Interviewer: The target is a coil containing protein from unclassified Queuovirinae.

Target sequence: MQPAGFYRDAKHMIPLGEVSHVEFDQRPDYLNHATIVLTTTTWNADLDCYNNAPYLDGAALEDFMAQYQEYVRIRDAFYFSSPEQ

Starting minibinder: PRFFEFEIPANSTPREIFEAILRVIRELNIKGIRRILLGPPTPNEGGLLDQTVIFITEDGTYVVRLRARESRHQ

Structure prediction before any mutation:
């Protein structure tokens, strides 16, 4: 079964194919909070905020990371086994 | 930037990745950390997924490759 191309929870729908990197926040629980930086993430100077940069913490962050790793693993297995490469 | 390489198990879970990042900080004695960035997983020569973590510190930048290795015989 092909993995979903999105991480979803009650507040977020994050396109896994557009993730550039994860930026961890420094908090007492270290690595417990992070901004998901997307290829479409920009700084909106007019509103003084990020556009399209989800923020996750706790179990949601762990669930995102697991789905992202699985998404990449399946994507890379497809490309790695492709005869055109 | 200062470049380092650490090994992690193949198919490391998110928690194992977090623990590996903490181990890197301890073993390299990284001080003054301002930002921690985790890049996307990338395939290595063995077909396993490496991770790259970047520490931006008061004294400079560390670029650390978390290299995936095969499971042990057992």
């Amino acid at each position: 079964m092909q993995p979903a191309g999105f991480y979803r929870d009650a507040k977020h729908m994050i396109p896994l194919g557009e993730v550039s990197h994860v930026e961890f926040d420094q908090r007492p629980d270290y690595l417990n909070h992070a901004t998901i930086v997307l290829t479409t993430t920009t700084w909106n100077a007019d509103l003084d905020c990020y556009n399209n940069a989800p923020y996750l913490d706790g179990a949601a962050l762990e669930d995102f990371m697991a789905q992202y790793q699985e998404y990449v693993r399946i994507r890379d297995a497809f490309y790695f086994s492709s005869p055109e490469q | 930037p200062r470049f380092f390489e650490f090994e992690i198990p193949a198919n490391s879970t998110p928690r194992e990745i977090f623990e590996a990042i903490l181990r890197v900080i301890r073993e390299l004695n990284i001080k003054g950390i301002r930002r921690i960035l985790l890049g996307p997983p990338t395939p290595n020569e063995g077909g396993l997924l490496d991770q790259t973590v970047i520490f931006i510190t008061e004294d400079g930048t560390y670029v650390v490759r978390l290299r995936a290795r095969e499971s042990r015989h057992q």

All structures and binding effects here are computed, not measured.

The first round is R35V, replacing a binder arginine that forms a salt bridge with target Glu23. Is it a gain-of-affinity substitution?

Designer: No, it reduces predicted affinity. Valine still touches Glu23 but cannot pair with its charge, which probably explains the loss. The starting design remains the template, meaning the best so far.

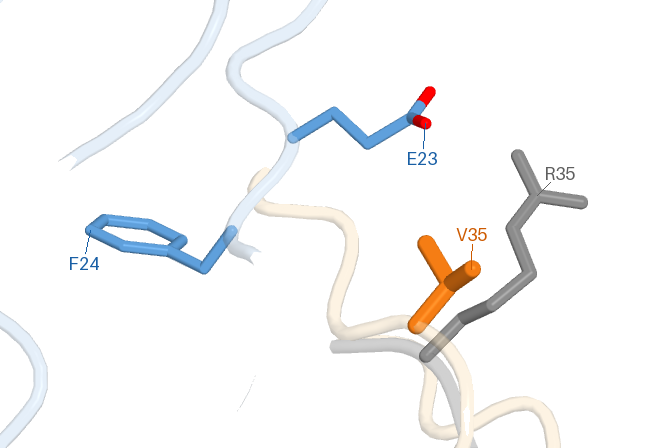
R35V, with the old side chain gray, the new one orange, and target Glu23 and Phe24 blue. Only one of the repeated predictions is pictured each time, with dashes for its possible hydrogen bonds; some don't hold up in repeat predictions, and the text doesn't count them.

Interviewer: Binder Leu37 rests against target His21 and Glu23. Does L37K favour binding or disfavour it?

Designer: Neither, the prediction suggests, so leucine stays. Lysine meets the same two residues without forming a salt bridge; its long hydrocarbon stem may simply stand in for leucine.

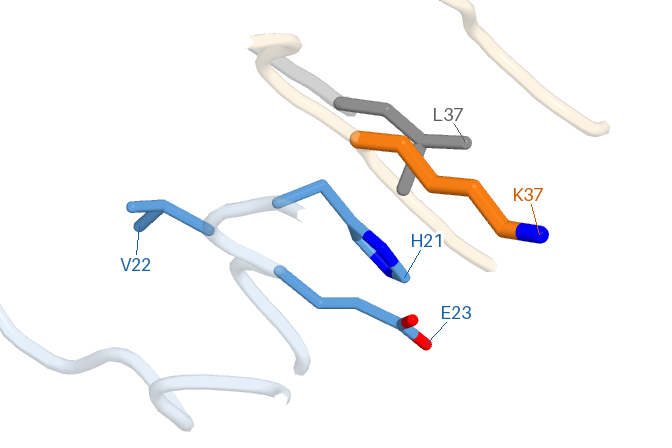
L37K beside target His21, Val22 and Glu23.

Interviewer: R35F replaces the arginine paired with target Glu23. Is this variant a stronger binder than the template?

Designer: No, it is predicted to be far weaker. No reliable bound arrangement emerges, so there are no new contacts to interpret.

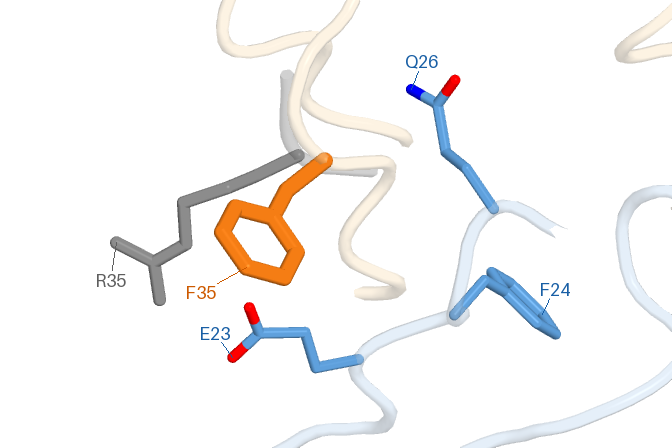
R35F laid onto the earlier design's pose, near target Glu23, Phe24 and Gln26.

Interviewer: Binder Gln51 only grazes target Gln69. Would Q51H bind more weakly than the template, or more strongly?

Designer: More strongly, by prediction, and it becomes the template. Histidine hydrogen-bonds to Gln69, plausibly securing the binder against the target's helix. Binder Pro43 also gains contact with target Val72, and binder Leu49 with Gln69.

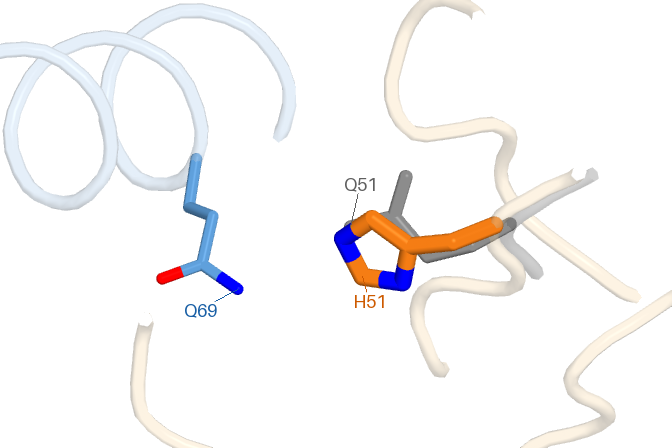
Q51H beside target Gln69.

Interviewer: Next come I36V, P40K and L49E together. Binder Ile36 meets target Phe24 through packing and a backbone hydrogen bond, Pro40 touches target Ser20 and Tyr68, and Leu49 touches target Gln69 and Arg73. Is affinity gained?

Designer: No, predicted affinity falls sharply, and the binder cannot be placed with confidence. Putting charges at two nonpolar contacts may be costly, but no single substitution can be blamed.

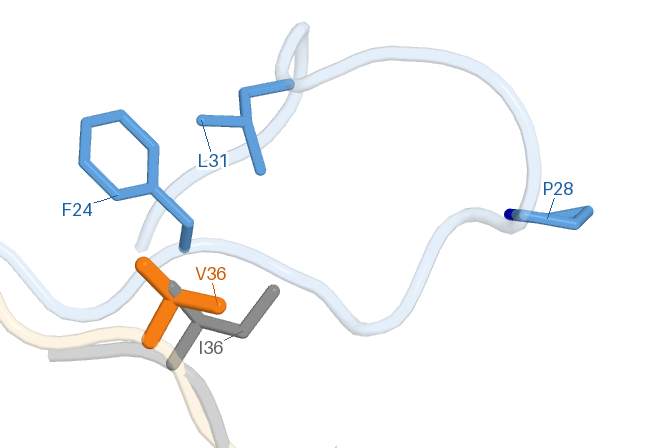
I36V near target Phe24, Pro28 and Leu31.

Interviewer: In this template, binder Arg35 hydrogen-bonds to target Tyr50 as well as pairing with target Glu23. Does R35F favour binding here or disfavour it?

Designer: It heavily disfavours modelled binding. The ring lies against Glu23 but replaces neither polar interaction, which is the likely problem. Binder His51 also loses its hydrogen bond to target Gln69.

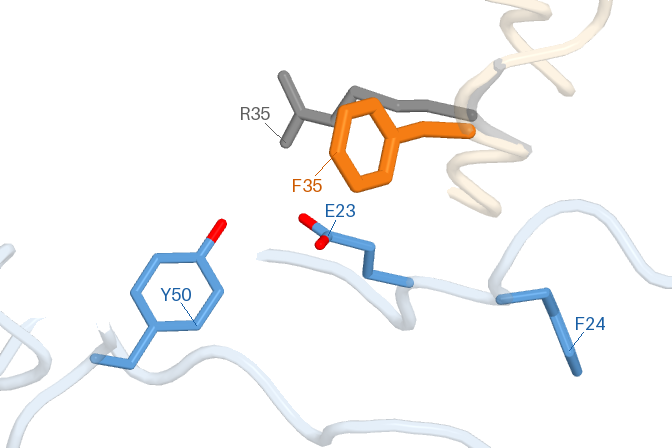
R35F with target Glu23, Phe24 and Tyr50.

Interviewer: P40Y changes the proline lying against target Ser20 and Tyr68. Is that a stronger binder?

Designer: No, weaker in the prediction. Tyrosine touches target Tyr68, Val72 and Arg75, even hydrogen-bonding to the last. However, it leaves Ser20, and binder Pro41 and Pro43 lose target Gln69 and Val72, respectively. Proline's rigidity may help position this loop.

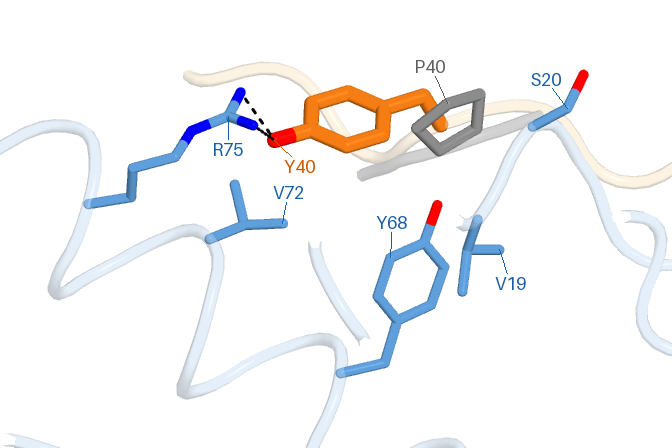
P40Y among target Ser20, Tyr68, Val72 and Arg75.

Interviewer: This round combines S12A, F18I and G39L. Binder Ser12 makes a backbone hydrogen bond to target Gln69, Phe18 sits against target Phe24, Leu61 and Met65, and Gly39 skims target His21. Would binding be weaker or stronger?

Designer: Stronger is the expectation, and all three enter the template. Binder Ile18 contacts target Phe24, Leu31 and Met65, and its neighbour Ile17 now reaches Met65. Binder Ala12 and Leu39 hardly touch the target. A better hydrophobic fit is plausible, though this round cannot apportion credit.

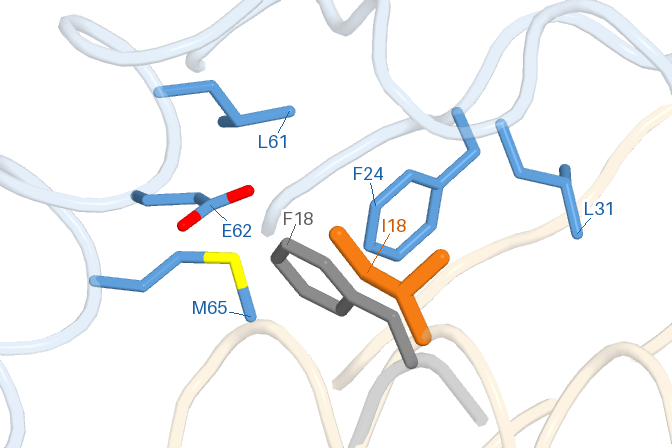
F18I among target Phe24, Leu31, Leu61 and Met65.

Interviewer: Now take L38W, L39T and L49I. Binder Leu38 pairs backbones with target Val22 and touches target Phe24, Leu39 brushes target His21, and Leu49 lies on target Gln69 and Arg73. Does the set gain affinity?

Designer: No, computed affinity drops. Tryptophan keeps the backbone bond and spreads across target Val22, Phe24, Met65, Tyr68 and Gln69. Yet binder Ile49 has no lasting contact, and binder Pro40 loses Tyr68. Those losses may outweigh the added packing.

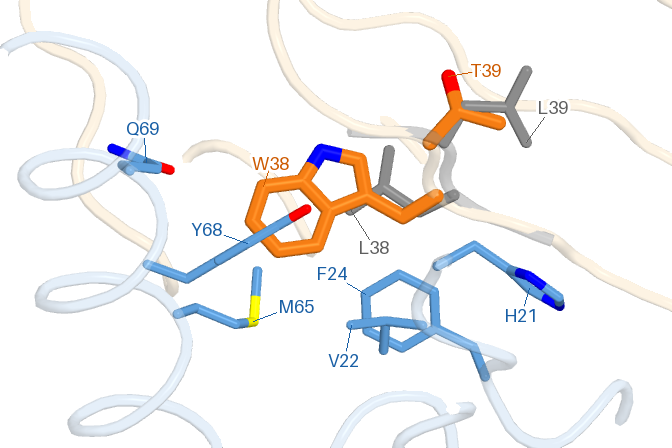
L38W and L39T with target His21, Val22, Phe24, Met65, Tyr68 and Gln69.

Interviewer: Binder Pro41 leans on target Tyr68 and Val72. Does P41Y favour binding or disfavour it?

Designer: Neither, as modelled, so proline stays. Tyrosine keeps both partners and adds target Gln69, while binder Pro40 loses Tyr68. The changes may cancel out.

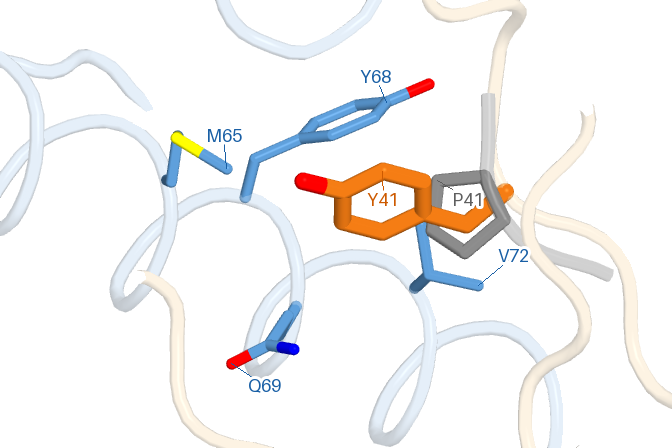
P41Y near target Tyr68, Gln69 and Val72.

Interviewer: Binder Val63 makes no consistent contact with the target. Is the V63I variant a stronger binder?

Designer: No, it is predicted to be equivalent and is not kept. Isoleucine also stays off the interface, presumably leaving it undisturbed.

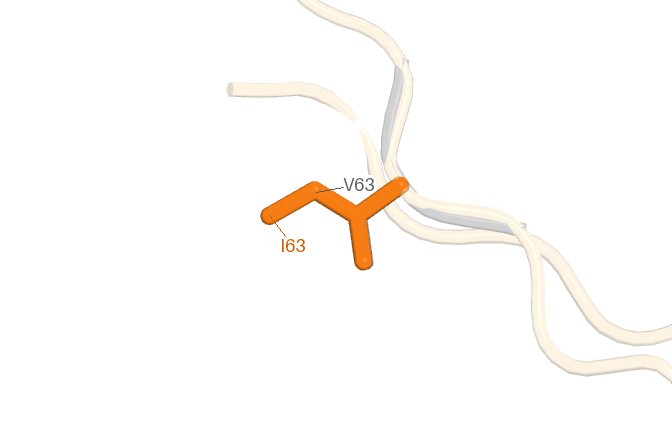
V63I, with no target residue close enough to draw.

Interviewer: Binder Ile36 pairs backbones with target Phe24 and nestles against that residue and target Gln26. Would I36Q bind more weakly or more strongly?

Designer: More weakly, the prediction says. The backbone bond survives, but glutamine touches target Pro28 in place of the earlier packing. The site seems to need a hydrophobic side chain against the aromatic ring as well as strand pairing.

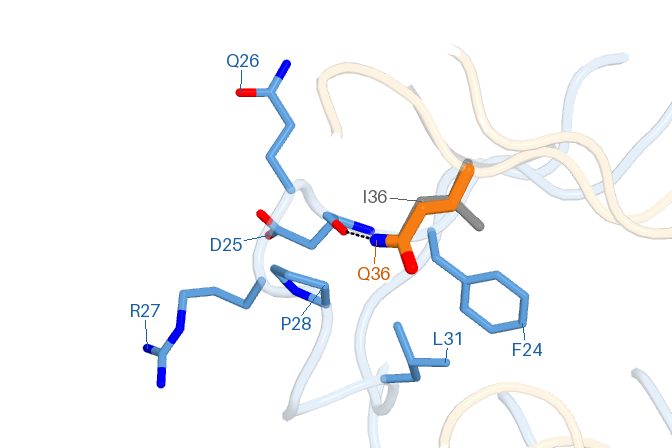
I36Q beside target Phe24, Gln26 and Pro28.

Interviewer: Binder Pro43 touches target Asp76. Is P43L a gain-of-affinity substitution?

Designer: Yes, predicted affinity improves, and leucine joins the template. It touches the same Asp76, while binder Leu37 regains contact with target Glu23. The contacts do not clearly explain the gain.

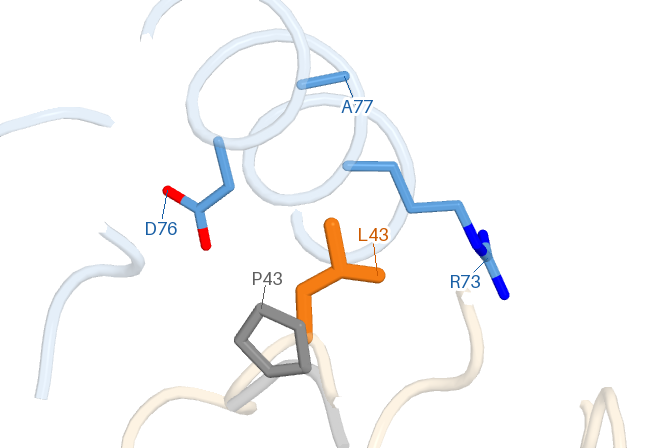
P43L near target Arg73, Asp76 and Ala77.

Interviewer: Consider R15L, I36D and L39T together. Binder Arg15 forms a salt bridge with target Glu62, Ile36 meets target Phe24 and Gln26, and Leu39 grazes target His21. Is binding favoured or disfavoured?

Designer: Disfavoured, as computed. Binder Leu15 loses the bridge and scarcely reaches target Asn32. The aspartate keeps Phe24 and hydrogen-bonds to Gln26, but binder Ile18 and Ile21 both lose target Leu31. The missing bridge and a new charge beside a hydrophobic patch could each contribute.

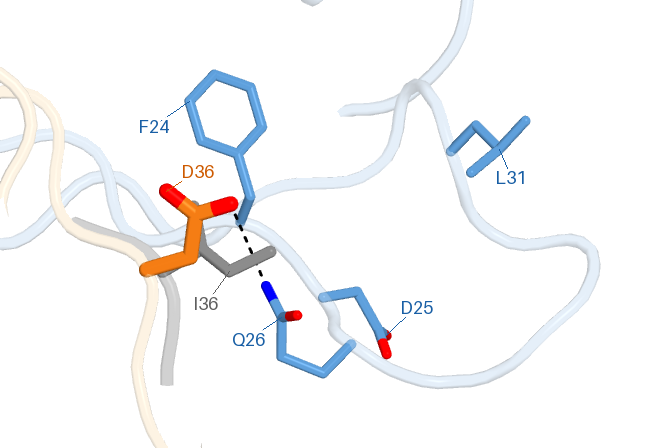
I36D with target Phe24, Asp25, Gln26 and Leu31.

Interviewer: Binder Ile18 sits against target Phe24, Leu31 and Met65. Is the I18L variant stronger than the template?

Designer: No, its predicted binding is weaker. Leucine keeps Phe24 and Met65 but misses Leu31. Since the two side chains are isomers, shape probably matters here beyond size or hydrophobicity.

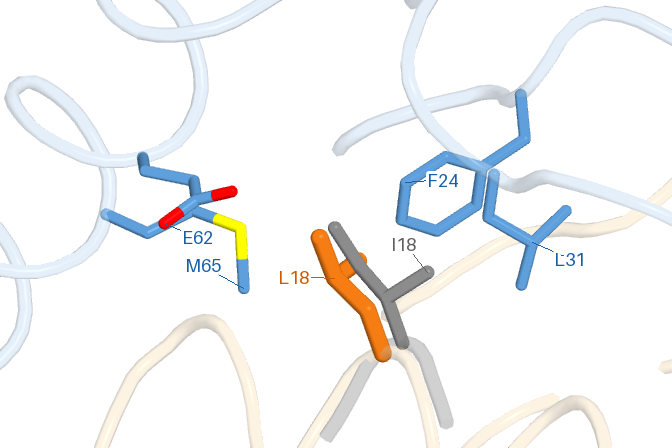
I18L among target Phe24, Leu31 and Met65.

Interviewer: R35N replaces the arginine that engages target Glu23 and Tyr50. Would it bind more weakly than the template, or more strongly?

Designer: It is expected to bind more weakly. Asparagine hydrogen-bonds to Glu23, but the salt bridge and the Tyr50 bond are gone. Polarity alone apparently cannot replace arginine's charge and reach.

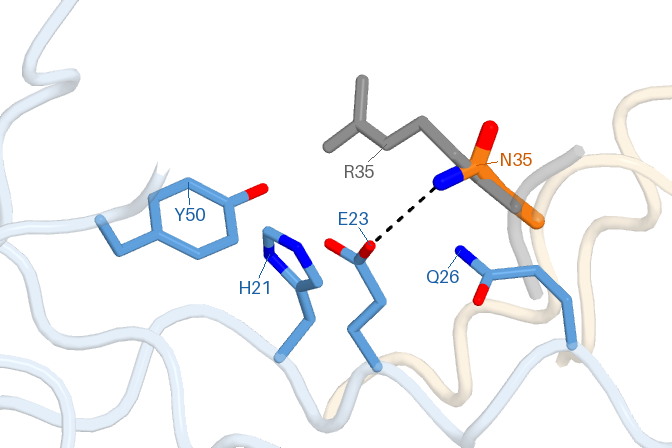
R35N beside target Glu23 and Tyr50.

Interviewer: Which design is best overall?

Designer: The one carrying S12A, F18I, G39L, P43L and Q51H. It is predicted to bind far better than the starting design, with a confidently modelled interface.

Final sequence: PRFFEFEIPANATPREIIEAILRVIRELNIKGIRRILLLPPTLNEGGLLDHTVIFITEDGTYVVRLRARESRHQ

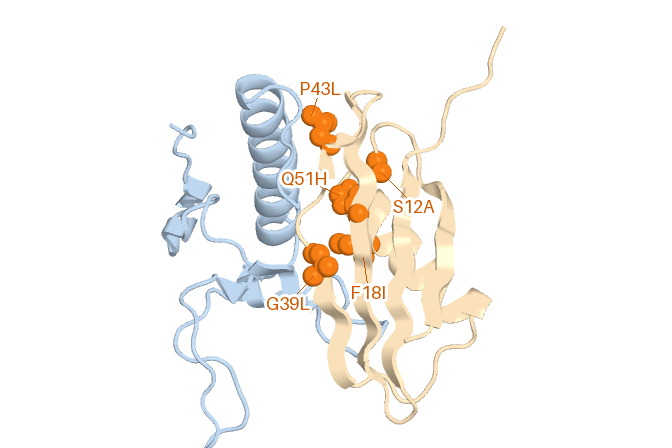
The final complex, with the target pale blue, the binder pale orange, and side chains that differ from the start as orange spheres.

Interviewer: What does this target want from a binder?

Designer: The predictions favour a binder strand whose positions 36 and 38 pair backbones with target Phe24 and Val22, with isoleucine and leucine, respectively, covering Phe24. Beside them, binder position 35 does best with a long, positive arginine reaching target Glu23 and Tyr50.

On the binder's helix, they favour Ile18, supported by Pro14, Ile17, Ile21 and Leu22, over the target's hydrophobic patch of Phe24, Leu31 and Met65. Binder Arg15 pairs with target Glu62, though its contribution is never isolated.

Toward the target's helix, they favour proline at binder position 40, leucine at 43 and histidine at 51, although that histidine's hydrogen bond is not among the final contacts. Binder Pro41 and Leu49 add packing there. Binder positions 37, 41 and 63 each tolerate the one alternative tried.

The predictions argue against removing the charge at binder position 35, making 36 polar, or swapping in leucine at 18. They also give no reason to add aromatic bulk at 38, 40 or 41 just to touch more of the target, since neighbouring contacts can be lost in exchange.